Researcher: How does an antibody grip a mostly helical surface where exposed aromatic rings lie between charges of both signs? The target is subunit 6 of the cytochrome b-c1 complex from green plants.

Target sequence: MADEEPVDQKKLLESICQSNCAKPRNGYEECVKRISGDDTGTMHCTGQYFDYLACIDKCVAPKLFGKLK

Starting antibody Fv: VH: QVQLVQSGAEVKKPGASVKVSCKASGYTFTSSIMHWVRQAPGQGLEWMGFIYPYDGTTKYNEKFKGKATMTSDTSASTAYMELSSLRSDDTAVYYCARNDRSVPASMAYWGQGTTVTVSS VL: DIVMTQSPSTLSASVGDRVTITCKASQSFLDFRAWYQQKPGKAPKLLISDTSKLQSGVPSRFSGSGSGTEFTLTISSLQPDDFATYFCQQSFVSSITFGQGTKLEIK

Structure prediction before any mutation:
């Protein structure tokens, strides 16, 4: 059941939107696995993380701030 | 080699503001997320939010929206967190922390902490 | 918000003991899981990220496991340096929540 407050509704929408963002989520998880072992200290997954966040935000924004009455 | 050096302790009255700094060295400042975490006396850790200095993107814990403002100065390799309208329950140690390389939500490197005391 | 509950809140143990600390989330909103160690007057130290990934420089006696809403930190043979407070942490999208902490005391 969706919360009536915008904050709680945002978290619920993020959960719903995870299924829409499986591809960037998988890319992020694969990056995390790929650099386990800490070989060089210079590789990171920040880009993949933000790709995932961006996908979630694109899915959530119209649902949260769209044409509501 | 990664070092995060925070500004010194602050004592403030209710209603005032405070700006805590976190100077980073030993890595490319814009390549990583800087988290802010607080710990009230005798209490656990509470995540406040983060800033990505590359483009200034911020994400806040909802509890701190309107209370905390996170900024950075890339030329000085320094992140800042400002707290407004201070109350006595804002008394805490405030940490900056840089993310782990593989898991940006995990905090691998921590500053020494800045004690902010709010009392009348 | 997601409540992260650690068990036990306080644990008394002897050098050489095997100890396990459990963290349980109130909801299924979990992407990644981590464990931190904190000693009095010091900043937290990341021990384990991504449920079981041991951080560089952390002794192999520390291990993590779990899935879903429940995950654990295990210390296989407790050493004097391990007496500290331990925090679990989870992340969901950009949101991060810590557990309340488990104080590990010498017995």

Modeller: It has to cover the rings while giving the charges suitable partners. All structures and binding effects here are computed predictions, not laboratory measurements. Numbering runs sequentially along each chain.

Researcher: What does heavy Y52N do? The tyrosine rests against target Thr46 and Phe50.

Modeller: The variant ranks about the same and is not kept. Asparagine touches only target Phe50, so the contact with target Thr46 seems dispensable.

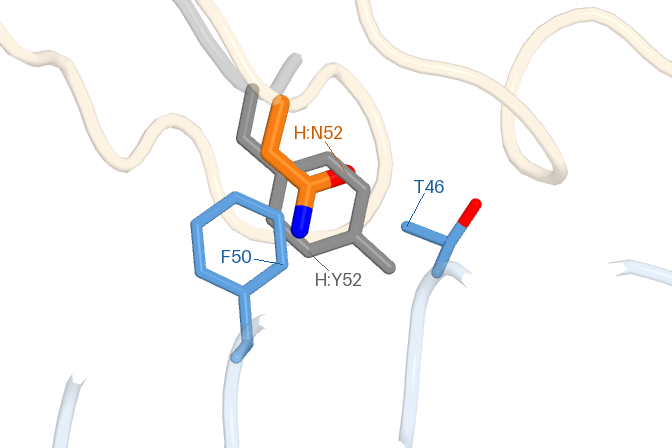
Heavy Y52N beside target Thr46 and Phe50, with the old side chain gray, the new one orange and the target's residues blue. Each close-up shows one of several predicted models, with close polar atoms joined by dashes; the description keeps to bonds found in a majority of the models.

Researcher: And heavy S31G and S102G with light D31S? Heavy Ser31 grazes target His44 and Thr46, heavy Ser102 meets target Val32 and Ile35, and light Asp31 bonds with target Gln18, Arg25 and Tyr52.

Modeller: That ranks lower, with no reliable placement on the target. Losing the salt bridge to target Arg25 may matter, as may the flexibility glycine adds.

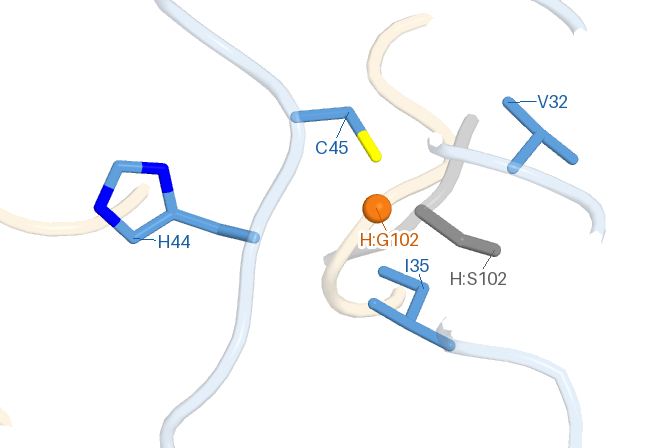
Heavy S102G near target Val32 and Ile35.

Researcher: What about heavy V103S, where valine only brushes target Tyr28?

Modeller: The ranking holds level, and the starting design stays. Serine makes the same marginal contact.

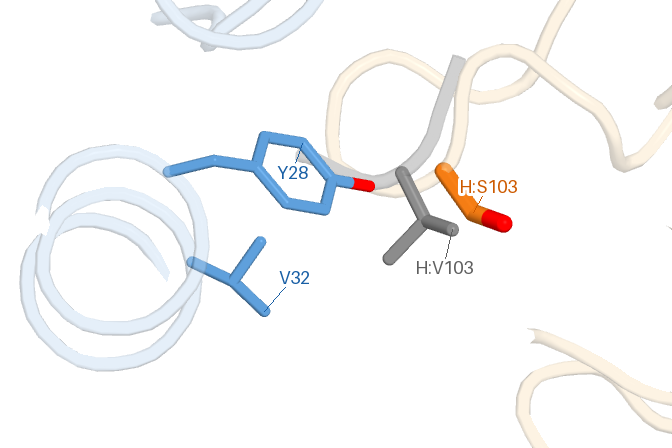
Heavy V103S near target Tyr28 and Val32.

Researcher: Take heavy R101K with light F29A and F32W. The arginine lies along a target loop, pairing with its Asp38 and hydrogen-bonding to its backbone. Light Phe29 covers target Lys11 and Ser15, and light Phe32 meets target Tyr28.

Modeller: It is a poorer predicted binder, and its position is uncertain. Lysine keeps the charge but may not reproduce arginine's hydrogen bonds, though either light change could be responsible.

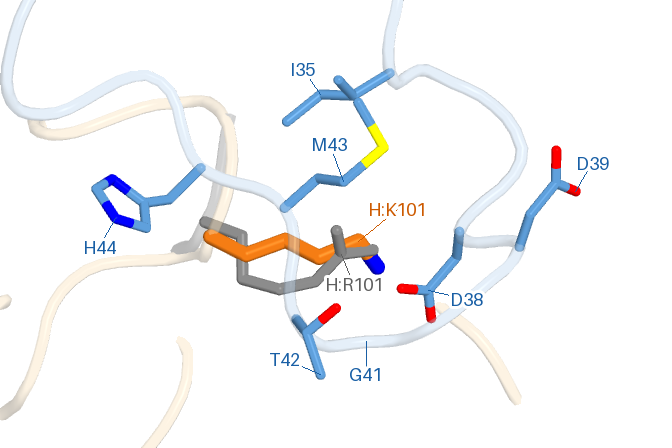
Heavy R101K, overlaid on the earlier pose, near target Asp38 and Met43.

Researcher: And light D31E alone? The aspartate hydrogen-bonds to target Gln18 and Tyr52 and forms a salt bridge with target Arg25.

Modeller: This ranks higher and becomes the best design so far. Glutamate keeps the same partners, so its extra length perhaps reaches them with less strain.

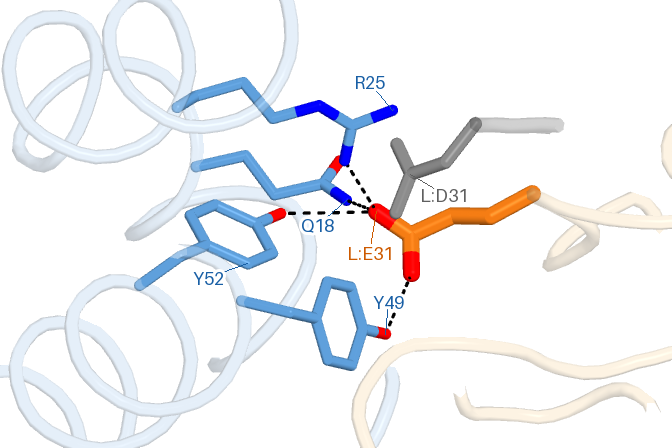
Light D31E among target Gln18, Arg25 and Tyr52.

Researcher: What of heavy R101I and S102V with light F29Q? The arginine holds the target loop, the serine meets target Tyr28 and Val32, and the phenylalanine covers target Val7, Lys11, Leu12 and Ser15.

Modeller: The variant ranks far lower and has no dependable pose. Isoleucine cannot pair with target Asp38, which is one plausible cause.

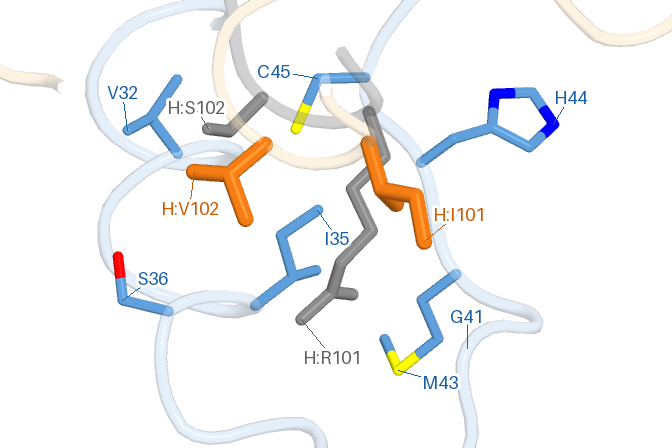
Heavy R101I and S102V near target Val32, Ile35 and Met43.

Researcher: How does heavy V103S fare alongside light Glu31? The valine still skims target Tyr28.

Modeller: It ties, roughly, so valine stays. Serine skims the same ring, and light Glu31 gains packing against target Tyr52 without evident benefit.

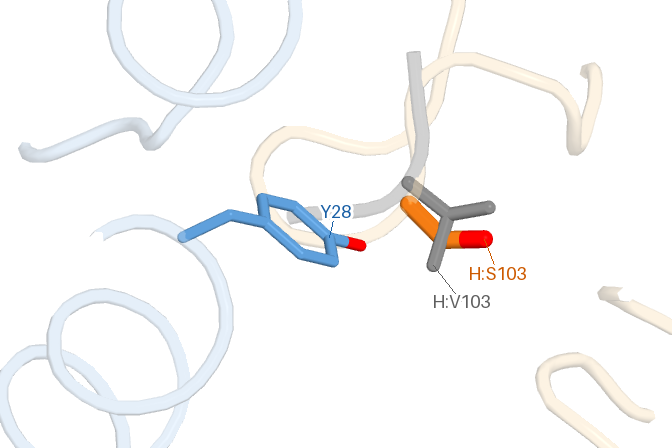
Heavy V103S beside target Tyr28.

Researcher: Consider heavy S32D, F50M and P104K with light F92L. In order, the old residues graze target Thr46, meet target Phe50, lie against target Tyr28 and Tyr49, and cover the target helix from Lys11 to Gln18.

Modeller: Together they rank far worse, leaving no trustworthy contacts to read. Removing rings while adding charges probably spoils the packing.

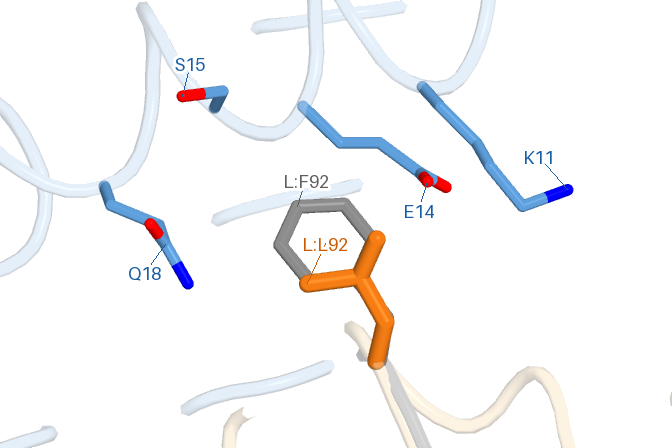
Light F92L, overlaid on the earlier pose, near target Lys11, Glu14, Ser15 and Gln18.

Researcher: And light F29M, V93Q and S94R? The phenylalanine covers the patch around target Leu12, the valine touches target Glu14, Tyr49 and Ile56, and the serine just reaches target Leu53.

Modeller: That gives a much poorer predicted binder with no settled position. Longer polar side chains may fit badly against the target's nonpolar residues.

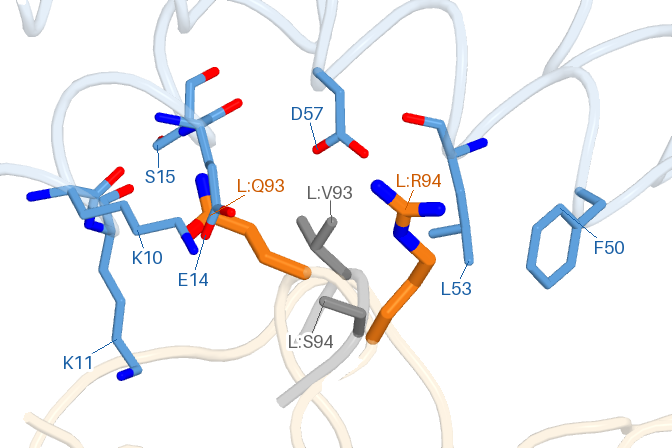
Light V93Q and S94R, overlaid on the earlier pose, near target Glu14 and Leu53.

Researcher: What about heavy Y52E with light F29N and E31L? These replace the rings on target Phe50 and Leu12, and the partner of target Arg25.

Modeller: The ranking falls steeply, and the pose is unresolved. Leucine cannot make glutamate's polar bonds, which likely contributes.

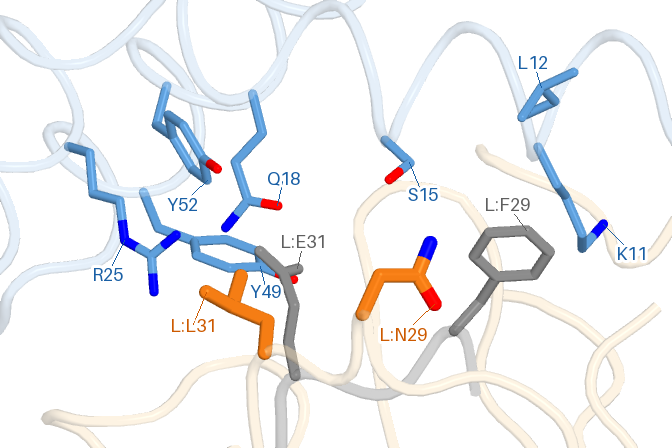
Light E31L and F29N near target Leu12, Gln18 and Arg25.

Researcher: And heavy Y52D alone, replacing the ring on target Thr46 and Phe50?

Modeller: It ranks worse. Aspartate touches only target Phe50, which heavy Thr57 no longer reaches, although the light chain gains some packing. Since the similarly sized asparagine is tolerated in the starting design, the negative charge is the likelier problem.

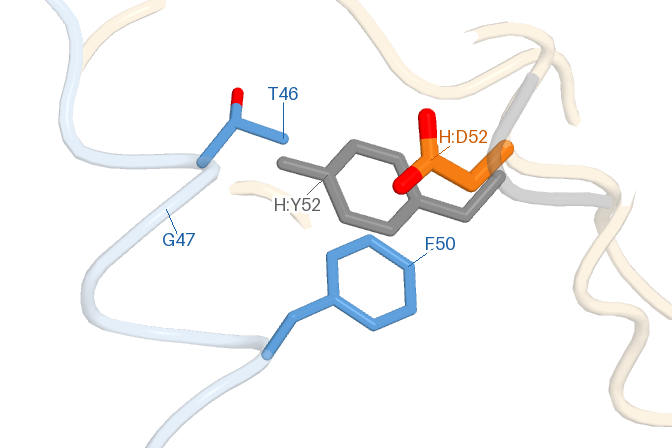
Heavy Y52D beside target Thr46, Gly47 and Phe50.

Researcher: Take heavy F50Y and V103S with light F29Y and S94G. The phenylalanines sit on target Phe50 and around target Leu12, while the valine and serine brush target Tyr28 and Leu53.

Modeller: This variant ranks better, and all four changes carry forward. Both tyrosines cover much the same ground, though contact with target Val7 goes. The backbone of light Gly94 hydrogen-bonds to target Tyr49, and light Gln27 bonds to target Lys11. These gains may outweigh the losses, including heavy Lys59 leaving its salt bridge with target Asp57 and nearing the like-charged target Lys10. No single change can take the credit.

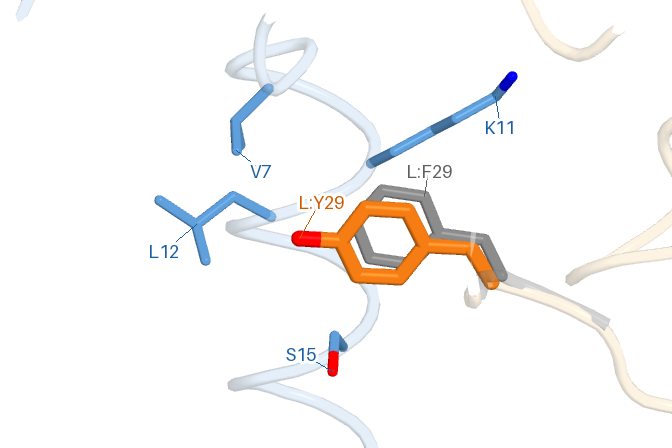
Light F29Y near target Val7, Lys11, Leu12 and Ser15.

Researcher: What of heavy S32F, Y50F and N99S? The serine grazes target Thr46, the tyrosine meets target Phe50, and the asparagine hydrogen-bonds to target Thr46.

Modeller: It is a better predicted binder and becomes the best design so far. Heavy Phe32 lies against target His44, the restored heavy Phe50 keeps its partner, and heavy Ile33 gains contact with target Tyr49. Heavy Ser99 has no stable contact, and light Gly94 loses its hydrogen bond. Added packing may more than repay the lost bonds.

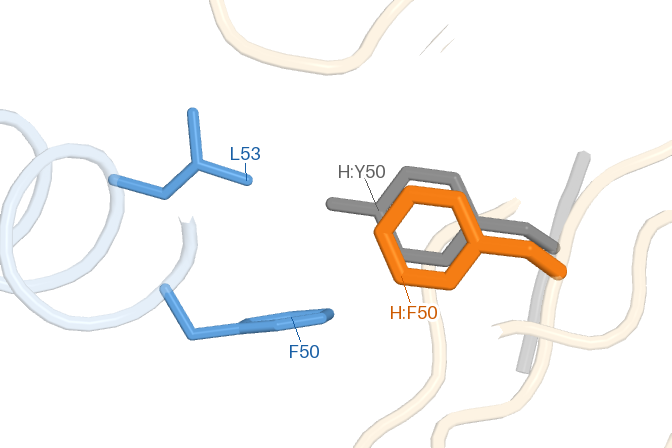
Heavy Y50F beside target Phe50 and Leu53.

Researcher: And heavy P104A with light Y29R, F32R and F92Y? Heavy Pro104 and light Phe32 both touch target Tyr28, and the other two rings flank target Lys11 and Ser15.

Modeller: This ranks far lower, without a credible pose. The arginines may disrupt packing and bring unwelcome charge near target Lys11 and Arg25.

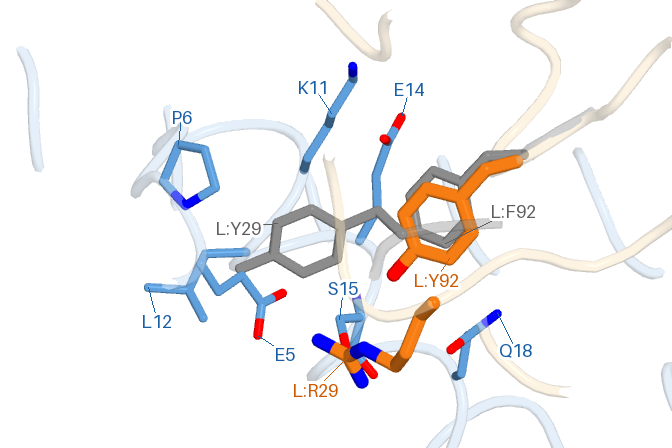
Light F92Y and Y29R, overlaid on the earlier pose, near target Lys11, Glu14 and Ser15.

Researcher: Consider heavy I33K and R101Y with light S28D and F92I. The isoleucine sits on target Thr46, Tyr49 and Phe50, and the arginine holds the target loop. The serine has no lasting contact, and the phenylalanine covers target Lys11, Glu14 and Ser15.

Modeller: A much poorer predicted binder results, with its placement in doubt. Burying lysine among rings and losing the salt bridge to target Asp38 are both plausible costs.

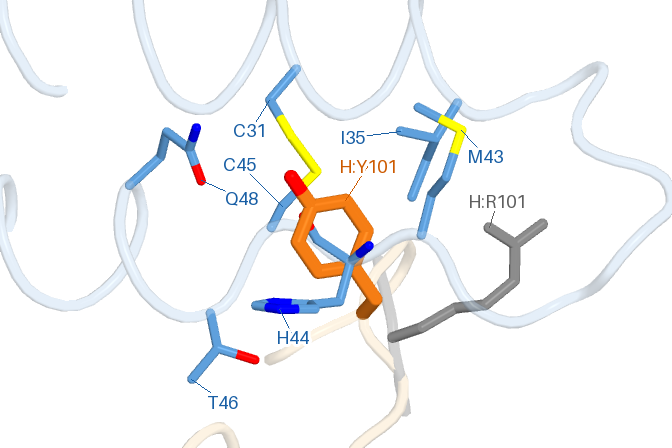
Heavy R101Y, overlaid on the earlier pose, near target Ile35, Met43 and His44.

Researcher: What about heavy S31D and F50N with light F32L and G94F? The serine contacts target His44 and Thr46, the phenylalanines meet target Phe50 and Tyr28, and the glycine skims target Tyr49 and Leu53.

Modeller: The variant ranks far worse. Lost aromatic contacts or crowding could explain it, but there is no reliable structure to tell them apart.

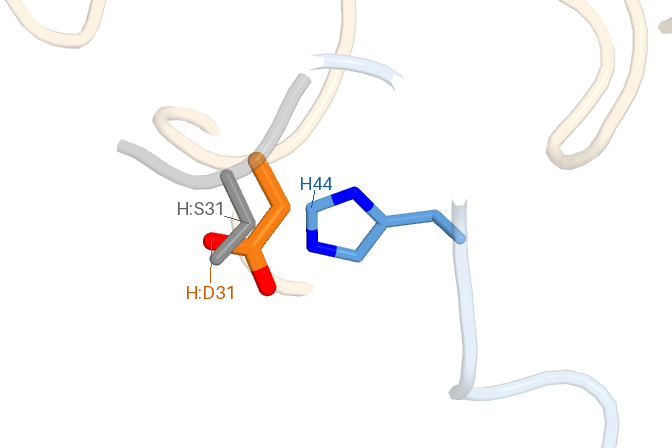
Heavy S31D beside target His44.

Researcher: Which design comes out best overall?

Modeller: The one with heavy S32F, N99S and V103S and light F29Y, D31E and S94G. It ranks far higher than the start, and its interface is confidently predicted.

Its sequence: VH: QVQLVQSGAEVKKPGASVKVSCKASGYTFTSFIMHWVRQAPGQGLEWMGFIYPYDGTTKYNEKFKGKATMTSDTSASTAYMELSSLRSDDTAVYYCARSDRSSPASMAYWGQGTTVTVSS VL: DIVMTQSPSTLSASVGDRVTITCKASQSYLEFRAWYQQKPGKAPKLLISDTSKLQSGVPSRFSGSGSGTEFTLTISSLQPDDFATYFCQQSFVGSITFGQGTKLEIK

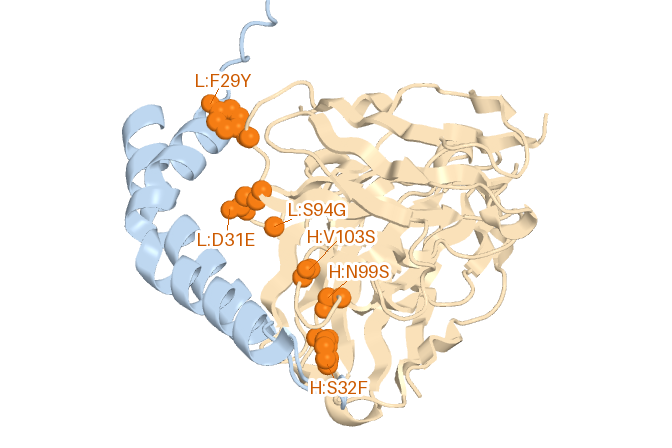
The final complex, with the target pale blue, the binder pale orange and side chains that differ from the start as orange spheres.

Researcher: So what does this target want from a binder?

Modeller: The predictions favor two charged anchors with nonpolar packing between them. Light Glu31 engages target Gln18, Arg25 and Tyr52, and is the only gain traced to a single change. Heavy Arg101 holds target Asp38 and the nearby backbone.

Heavy Ile33, Phe50 and Pro104 and light Phe32 cover target Tyr28, Tyr49 and Phe50. Rings at light 29 and 92 line the helix around target Lys11, and one at heavy 32 meets target His44. Compact residues appear to suit light 93 and 94, while heavy 103 accepts valine or serine.

The predictions disfavor aspartate at heavy 52. They also argue against removing either anchor or putting charges into the packing positions, though that evidence comes only from combined changes.